# Nanobody edits against elongation factor P

The target is elongation factor P from Chloroherpeton thalassium: MATTSDLAKGVILRFNGNLHILEEISHHTPGNKRGFYQAKMRNLRNGRIVENKFRSGEAVEIVSTERRKHQYLYQDGLDYVMMDGDTYEQLHISNELIGEQAKFLKESMEVDLVFTTDGEIIQAEVPVFVELEVTETDPTTKDDRANSGTKPATMETGAIIQVPMFVQNGDFIRIDTRTGEYIERAKK

The binder is a nanobody (VHH), which starts as: QVQLVESGGGLAKPGGSLRLSCVATGTNFLIDLMGWYRQAPGKDRELVAEILLFNRTNYADSVKGRFTISRDDAKNAVYLQMSDLKSEDTAVYYCNIMIKEFVGGKEKPNRYWGQGTRVTVSS

In silico complex, binder last:
């Protein structure tokens, strides 16, 4: 059974029915009696910061996590269908769980899912870098090759990102999915 | 304000080892992403390794099996253990972190960069 002495930055706990990740923790021992732990934690569903005092020695529900590799198969309505790489079991993952990075997903891409020991999915991890084909962007001219500016480009997945002026239709580009930033042209 | 303090760079012989460290100060938030980029003279900056929450790691192909990234969330620190160093690893290494902040219920990523620490691998 976990207690407050097991709390540390980065620990995941269930608090008031919801999972939280501990962002800040400090131990205070006022007077000469039992102390408390002042905790600042982030609700994993909505990102809100919650503060709480835990009495020293209080039981806490610490939750372990496991990452499992999945393959994105196809979209089914508002859900993304994922297949476990080991068991081949299929799961429906909501667009809200994936977030804005969903626009970078192409069928067959590897997506890691983070599960709690209770089996709850708390995170879907889109590949950090993807290589996608440009399907539409303004043509490149000779002057644009020396230009340090950017232009919008539409990727094969429908995502629109800013790319250097030298990028052309049909190029494959490497994208940082966390920021939406162009990284480099990739080999086809 | 967030500041990144890098250390551990220097000179190494081929086949040698170095350990880079980076500590983030000026933030109380849990850091979502920590990583290392490098830039060799005359080349573009490239990702070397990164580590996300739940210990998800990503490595450049050129360093897989030789470099190991780790994080210590209590210290807001990220480490890069470099082994079997090659002359191609000579570069300035930059620490990078990303902190996700929620503003009005919308996710806002903020990126921060270190000043760089030089690694030179030569006989």
């Amino acid at each position: 059974m976990a207690t407050t002495s097991d709390l540390a930055k980065g620990v995941i706990l269930r608090f008031n029915g919801n999972l939280h990740i501990l962002e800040e923790i400090s131990h205070h021992t006022p007077g000469n009696k039992r102390g408390f732990y002042q905790a600042k934690m982030r609700n994993l569903r909505n990102g809100r910061i919650v503060e709480n005092k835990f009495r020293s020695g209080e039981a806490v529900e610490i939750v372990s996590t496991e990452r499992r590799k999945h393959q994105y198969l196809y979209q089914d309505g508002l859900d993304y269908v994922m297949m476990d790489g080991d068991t081949y079991e299929q799961l429906h993952i909501s667009n809200e769980l994936i977030g804005e990075q969903a626009k970078f997903l192409k069928e067959s891409m590897e997506v890691d899912l983070v599960f709690t020991t209770d089996g709850e999915i708390i995170q879907a991890e889109v590949p950090v870098f993807v290589e996608l084909e440009v399907t539409e962007t303004d043509p490149t001219t000779k002057d644009d090759r020396a230009n340090s500016g950017t232009k919008p480009a539409t990727m094969e997945t429908g995502a629109i990102i800013q790319v250097p002026m030298f990028v052309q239709n049909g190029d494959f580009i490497r994208i940082d999915t966390r920021t939406g930033e162009y990284i480099e042209r990739a080999k086809k | 304000q967030v500041q990144l303090v890098e250390s551990g760079g220097g000179l190494a012989k081929p086949g040698g080892s170095l350990r880079l460290s980076c500590v983030a100060t000026g933030t109380n938030f849990l850091i979502d992403l920590m990583g290392w980029y490098r830039q060799a003279p005359g080349k573009d900056r490239e990702l070397v390794a990164e580590i996300l929450l739940f210990n998800r790691t990503n490595y450049a192909d050129s360093v897989k099996g030789r470099f190991t990234i780790s994080r210590d969330d209590a210290k807001n620190a990220v480490y890069l253990q470099m082994s079997d160093l090659k002359s191609e690893d000579t570069a300035v290494y930059y620490c990078n972190i990303m902190i996700k902040e929620f503003v009005g219920g919308k996710e806002k990523p903020n990126r921060y960069w270190g000043q760089g620490t030089r690694v030179t691998v030569s006989s």

The site is built mostly from β-strands, which supply target residues Gly10, Ile12, Ile21 to Glu24, Arg42, Thr65, Arg67, Val114, Ile122, Gln123, Glu125 and Phe129. Loops add Lys9, Val126 to Val128 and Arg178. Numbering runs sequentially along each chain and follows no antibody scheme.

Each effect comes from a model's scoring of the interface, so structures and outcomes alike are computed, not measured. All edits are in the binder, and each mutant is compared with the parent sequence, meaning the best design up to that point. The first parent is the starting nanobody, which the model cannot place on the target with confidence.

1. What does Arg111Tyr, in CDR3, do to the starting nanobody? The modelled interface is about as good as before, and the edit is not kept. Arg111 has no reliable contacts to compare, since the parent's placement is uncertain, and the new tyrosine only grazes target Thr179. Trading a positive charge for an aromatic ring seems to matter little here.

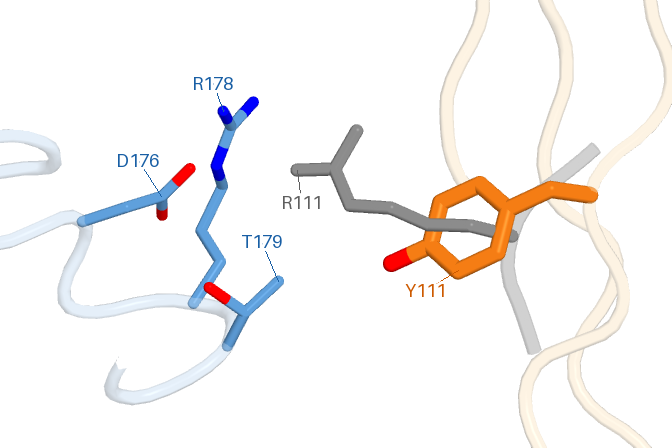
Arg111Tyr is shown near target Asp176, Arg178 and Thr179, with the old side chain in gray, the new one in orange and the target's residues in blue. Here and below, any dashes link polar atoms that lie close in one sampled model; a bond that most other predictions lack is treated as absent in the text.

2. How does Arg56Gln, in CDR2, compare? By the score it is roughly level with the parent sequence, which stays in place. Glutamine removes the charge but can still form hydrogen bonds. Neither version settles on the target, so the tie says little about what this position needs in a docked binder.

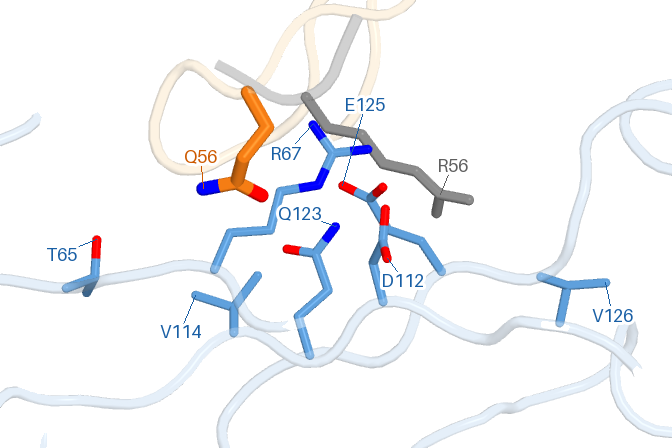
Arg56Gln is shown with target Arg67, Gln123, Glu125 and Val126.

3. What follows from Phe54Trp, which enlarges an aromatic side chain in CDR2? The edit is predicted to weaken binding and is dropped. The binder's position is uncertain with either residue, so no particular contact accounts for the loss. The extra bulk may be hard to accommodate.

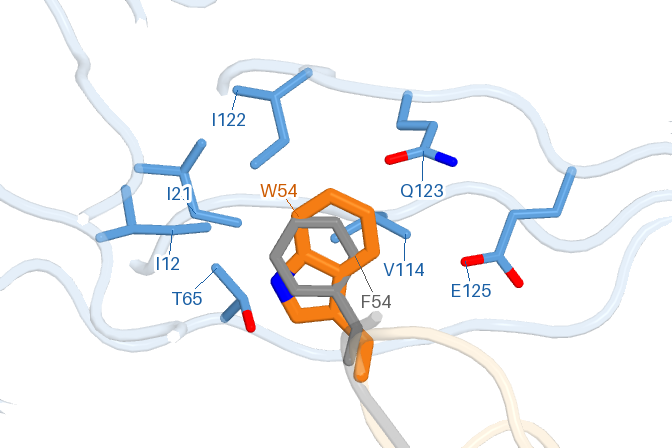
Phe54Trp is shown with target Ile12, Ile21, Ile122 and Gln123.

4. What is the effect of Leu52Met, also in CDR2? The modelled interface improves, and this mutant becomes the parent sequence. The binder now has a defined placement, in which Met52 lightly brushes target Val128 and Arg178. Such faint contact does not explain the gain. Methionine is unbranched and more flexible than leucine, and may help the surrounding CDR2 residues settle against the target.

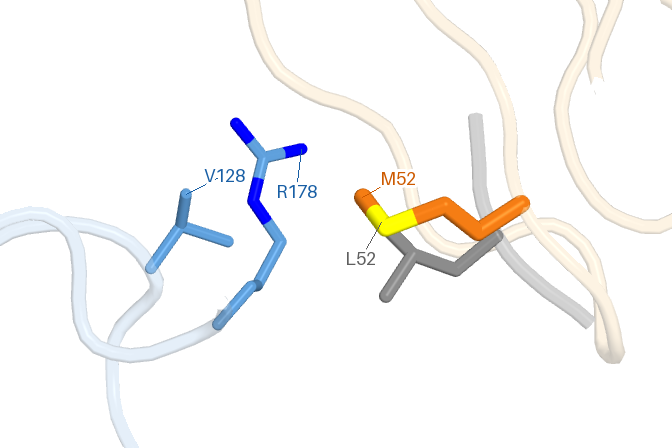
Leu52Met is shown with target Val128 and Arg178.

5. With Met52 in place, how does the CDR2 edit Arg56Asn fare? It is predicted to destabilize the complex severely and is discarded. In the parent, Arg56 lies against target Glu125, forms a salt bridge with it and donates a hydrogen bond to the backbone of Val126. With asparagine, the model no longer finds a dependable binding position. A short, neutral amide probably cannot replace a long side chain that serves both a carboxylate and a backbone carbonyl.

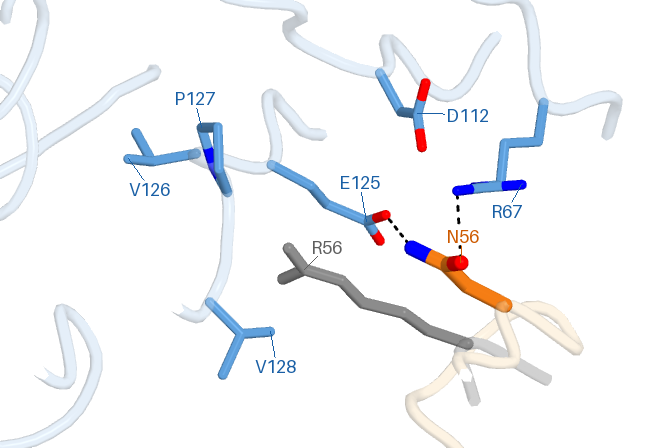
Arg56Asn is shown with target Arg67, Glu125 and Val126.

6. What happens when Asn55Gly removes a CDR2 side chain? Predicted affinity is essentially unchanged, and Asn55 stays. The asparagine hardly reaches target Arg67, whereas Gly55 hydrogen-bonds to it through the backbone, and the binder shifts. Binder Leu33 and Glu50 now pack against target Val128, and Met52 against Glu125. In exchange, the binder loses the Asn28 backbone hydrogen bond to target Lys9, the Glu50 salt bridge to Arg178 and the Arg56 hydrogen bond to Val126. The gains and losses appear to cancel.

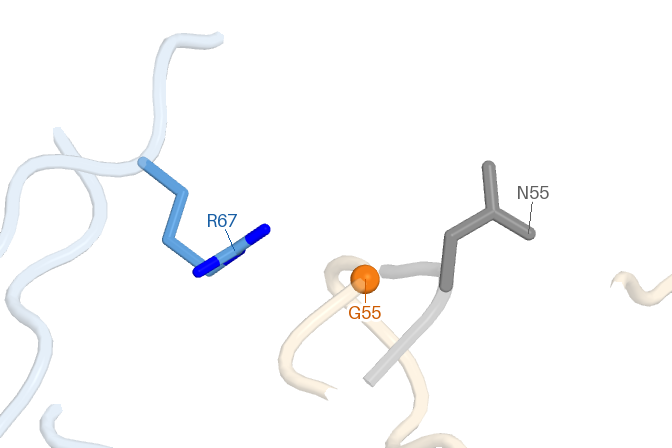
Asn55Gly is shown with target Arg67.

7. And what of Leu30Gly, in CDR1? The modelled interface deteriorates sharply, so the parent sequence stands. Leu30 nestles against target Lys9, Gly10, Ile21 and Glu23, and its backbone hydrogen-bonds to the backbone of Glu23. The glycine mutant cannot be docked with confidence. Glycine could still form that bond in principle, but it offers no side chain to pack and makes the loop more flexible, which suggests that leucine acts as an anchor.

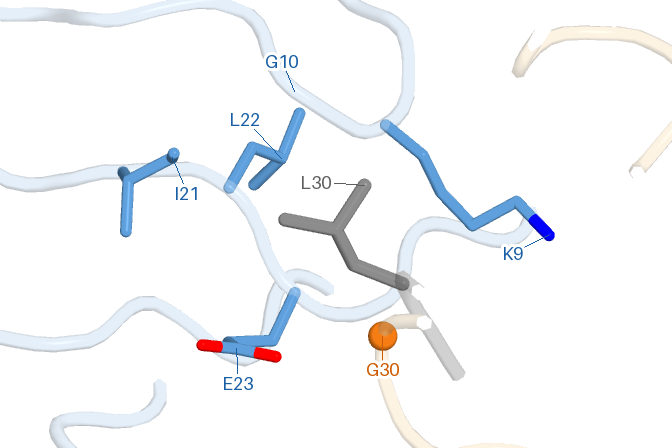
Leu30Gly, overlaid on the parent's pose, is shown with target Lys9, Gly10, Ile21 and Glu23.

8. What does an aromatic ring do in CDR2 when introduced by Arg56Tyr? This mutant is inferior by the score and is set aside. The arginine's contacts with target Glu125 and Val126 give way to an uncertain placement. Tyrosine is large and can donate a hydrogen bond, but it cannot form a salt bridge, so size alone seems insufficient.

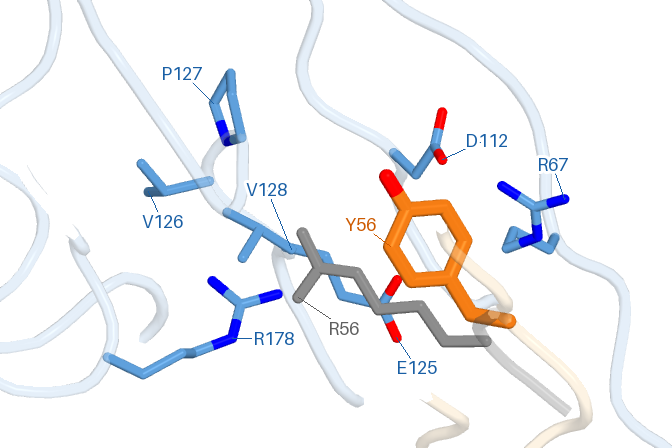
Arg56Tyr is shown with target Arg67, Glu125, Val126 and Arg178.

9. How does the complex respond to Arg56Ser? The edit is expected to reduce affinity and is not carried forward. Ser56 hydrogen-bonds to target Arg67 and Glu125 and packs against Arg67, but lacks arginine's salt bridge and its bond to Val126. Elsewhere, binder Leu33 meets target Arg178, Tyr37 hydrogen-bonds to Asp176 and Leu47 rests on Phe129, while the Phe54 backbone loses its hydrogen bond to Arg67. The new contacts apparently do not make up for those surrendered.

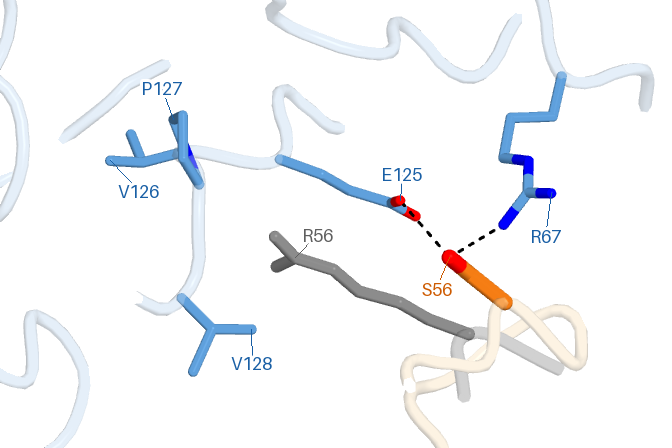
Arg56Ser is shown with target Arg67, Glu125 and Val126.

10. Where does Arg56Thr leave the design? Binding is predicted to weaken, and arginine is retained. Threonine carries a hydroxyl as serine does, yet this mutant has no well-defined position on the target. Like the other neutral replacements in the docked parent, it probably suffers from the loss of charge pairing with target Glu125, and it has little reach toward Val126.

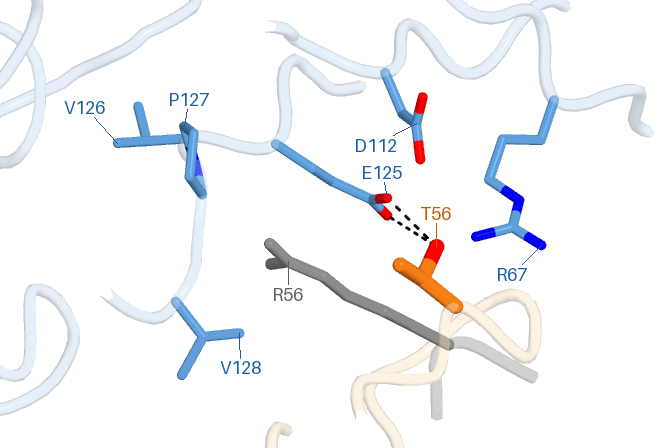
Arg56Thr is shown with target Arg67, Glu125 and Val126.

11. What comes of Asn28Tyr, in CDR1? The edit is predicted to destabilize the complex and is left behind. Asn28 packs against target Glu24 and hydrogen-bonds to Lys9 through its own backbone. With tyrosine, the binder's placement becomes doubtful. Since a backbone bond needs no particular side chain, the ring may instead crowd this polar patch or alter the loop's shape.

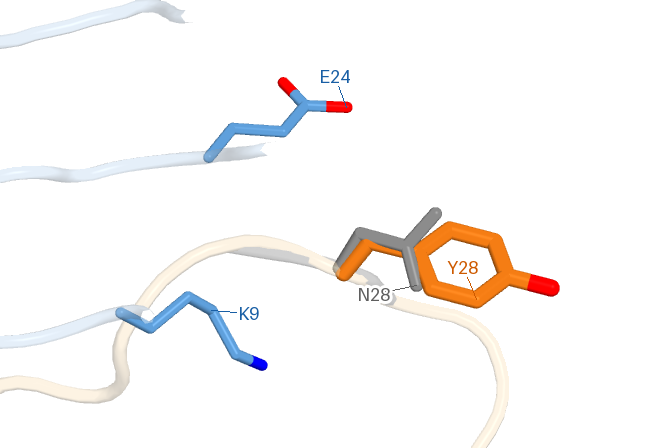
Asn28Tyr, overlaid on the parent's pose, is shown with target Lys9 and Glu24.

12. How does Asp32Val, further along CDR1, turn out? The modelled interface deteriorates, and the parent sequence is unchanged. Asp32 makes only glancing contact with target Arg42, and valine makes no consistent target contact. Binder Asn28 also loses its hold on target Lys9 and Glu24. A branched, hydrophobic residue may disturb CDR1 as a whole, besides removing a negative charge near the arginine.

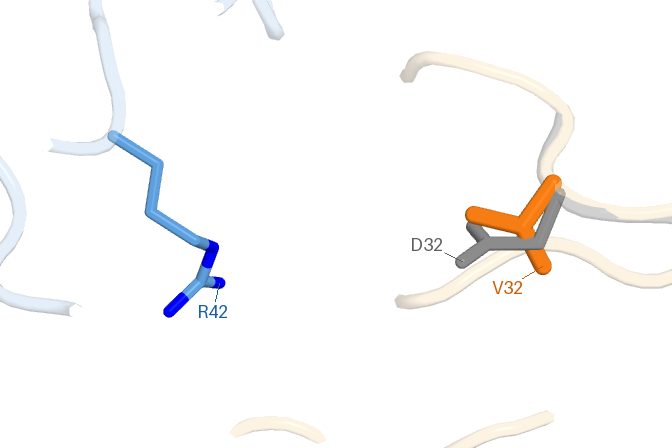
Asp32Val is shown with target Arg42.

13. What is the result of Leu30Pro, in CDR1? It is expected to reduce affinity greatly and is rejected. No trustworthy placement remains to preserve the leucine's packing on target Lys9, Gly10, Ile21 and Glu23, or its backbone bond to Glu23. Proline restricts the backbone and has no amide hydrogen to donate. Since flexible glycine and rigid proline both fare so poorly, the likely common cause is loss of the leucine side chain.

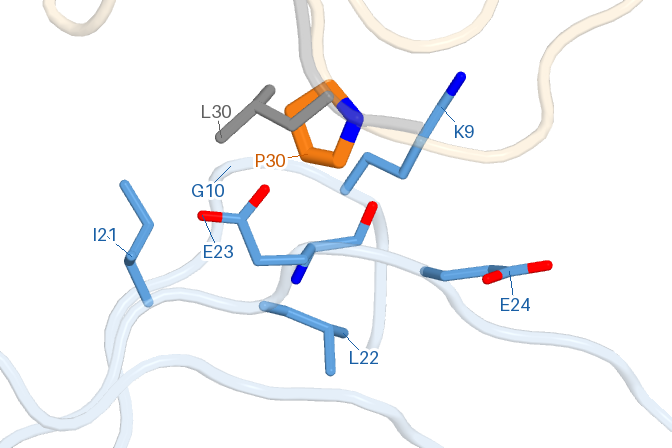
Leu30Pro, overlaid on the parent's pose, is shown with target Lys9, Gly10, Ile21 and Glu23.

14. What does Phe29Ser do next door in CDR1? It is predicted to strengthen binding and joins Met52 in the parent sequence. Phe29 packs against target Glu24, whereas Ser29 forms a hydrogen bond with it. A small hydroxyl group is plausibly a better partner for an acidic residue than a nonpolar ring is.

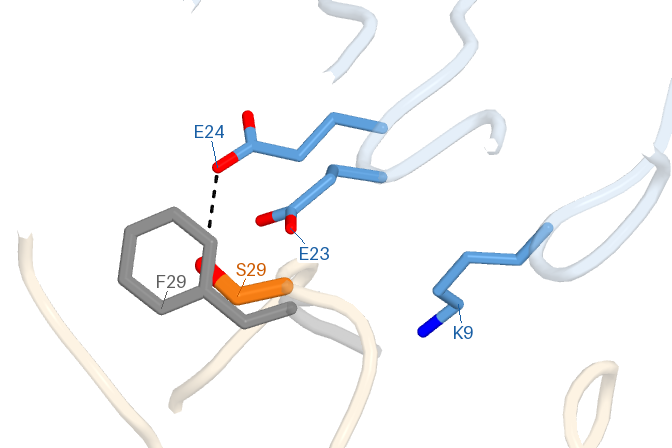
Phe29Ser is shown with target Lys9, Glu23 and Glu24.

15. How does Arg56Lys, which keeps the positive charge in CDR2, perform? The mutant is inferior by the score, so Arg56 remains. Lysine preserves the salt bridge with target Glu125, but packs against Arg67 instead of Glu125 and misses the Val126 backbone. In CDR1, the hydrogen bonds from Ser29 to target Glu24 and from Leu30 to Glu23 also disappear. Charge alone seems not to be enough: arginine's broad guanidinium group can engage Glu125 and Val126 together, which may help align the whole binder.

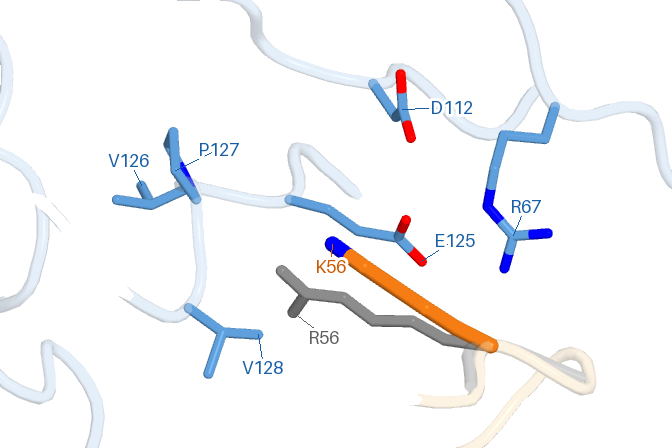
Arg56Lys is shown with target Arg67, Glu125 and Val126.

16. What happens with Phe54Ile, in CDR2? The modelled interface improves markedly, and the edit is carried forward. Phe54 packs against target Ile12, Ile122 and Gln123, while Ile54 packs only against Ile12. Both keep the backbone hydrogen bond to Arg67, and binder Ser29 now also packs against target Glu24. These contacts alone do not explain so large a gain. A compact aliphatic side chain may let the binder seat more comfortably, which would agree with the poorer result for bulky tryptophan in the starting nanobody.

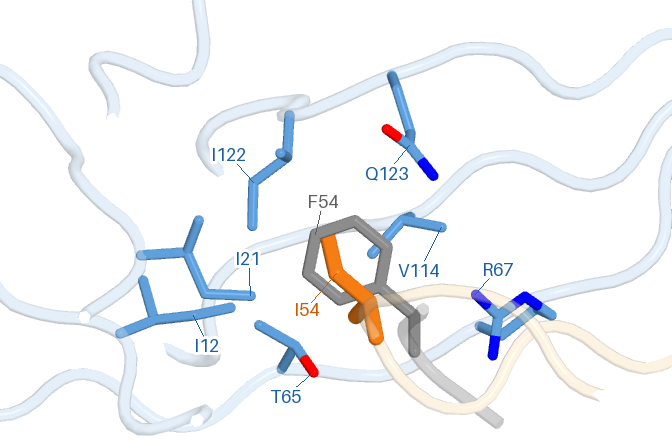
Phe54Ile is shown with target Ile12, Arg67, Ile122 and Gln123.

17. What do Glu107Asp and Arg111Tyr, both in CDR3, do together? The pair is predicted to stabilize the complex, and both edits are kept. Glu107 scarcely meets target Arg42, whereas the shorter Asp107 forms a salt bridge with it. Binder Asp32, which pairs with Arg42 in the parent, loses that bridge. Neither arginine nor tyrosine at position 111 has a lasting target contact. The new bridge is a possible explanation, but neither edit is tested alone in this parent, and the earlier tie for Arg111Tyr comes from a different background, so the gain belongs to the pair.

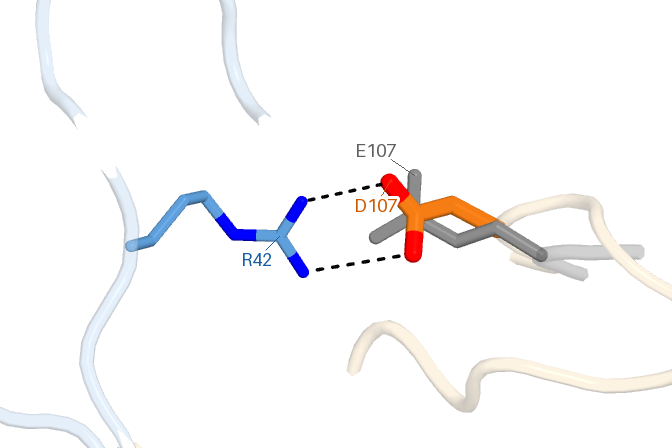
Glu107Asp is shown with target Arg42.

The best design overall carries Phe29Ser, Leu52Met, Phe54Ile, Glu107Asp and Arg111Tyr. It is far superior to the starting nanobody by the score, and its interface is predicted with confidence.

Its sequence is: QVQLVESGGGLAKPGGSLRLSCVATGTNSLIDLMGWYRQAPGKDRELVAEIMLINRTNYADSVKGRFTISRDDAKNAVYLQMSDLKSEDTAVYYCNIMIKEFVGGKDKPNYYWGQGTRVTVSS

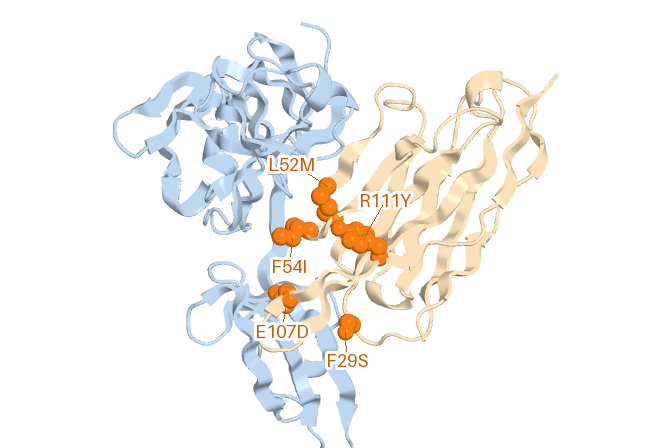
The whole final complex is shown with the target in pale blue, the binder in pale orange and the side chains that differ from the start as orange spheres.

What does this target want from a binder? In CDR1, the predictions favor leucine at position 30, packed against target Lys9, Gly10, Ile21 and Glu23 and paired with the Glu23 backbone. Beside it they favor small polar residues, with Ser29 bonding to target Glu24 and the Asn28 backbone to Lys9. In CDR2, they favor arginine at 56 for target Glu125 and the Val126 backbone, and a compact hydrophobic residue at 54 for Ile12, with its backbone bonded to Arg67. Methionine is preferred to leucine at 52, for reasons the contacts leave unclear.

Other modelled contacts complete the interface, though no edit tests them separately. Binder Leu53 packs on target Ile21, Leu47 on Phe129, and Asn58 on Val128 and Phe129. Binder Glu50 and Asp107 form salt bridges with target Arg178 and Arg42, respectively, while framework residues Asp73 and Asn76 hydrogen-bond to target Lys9.

The predictions disfavor glycine or proline at binder position 30, valine at 32, and aromatic rings at 28, 29 and 54. Once the binder is docked, they also disfavor every replacement tried for Arg56, even lysine.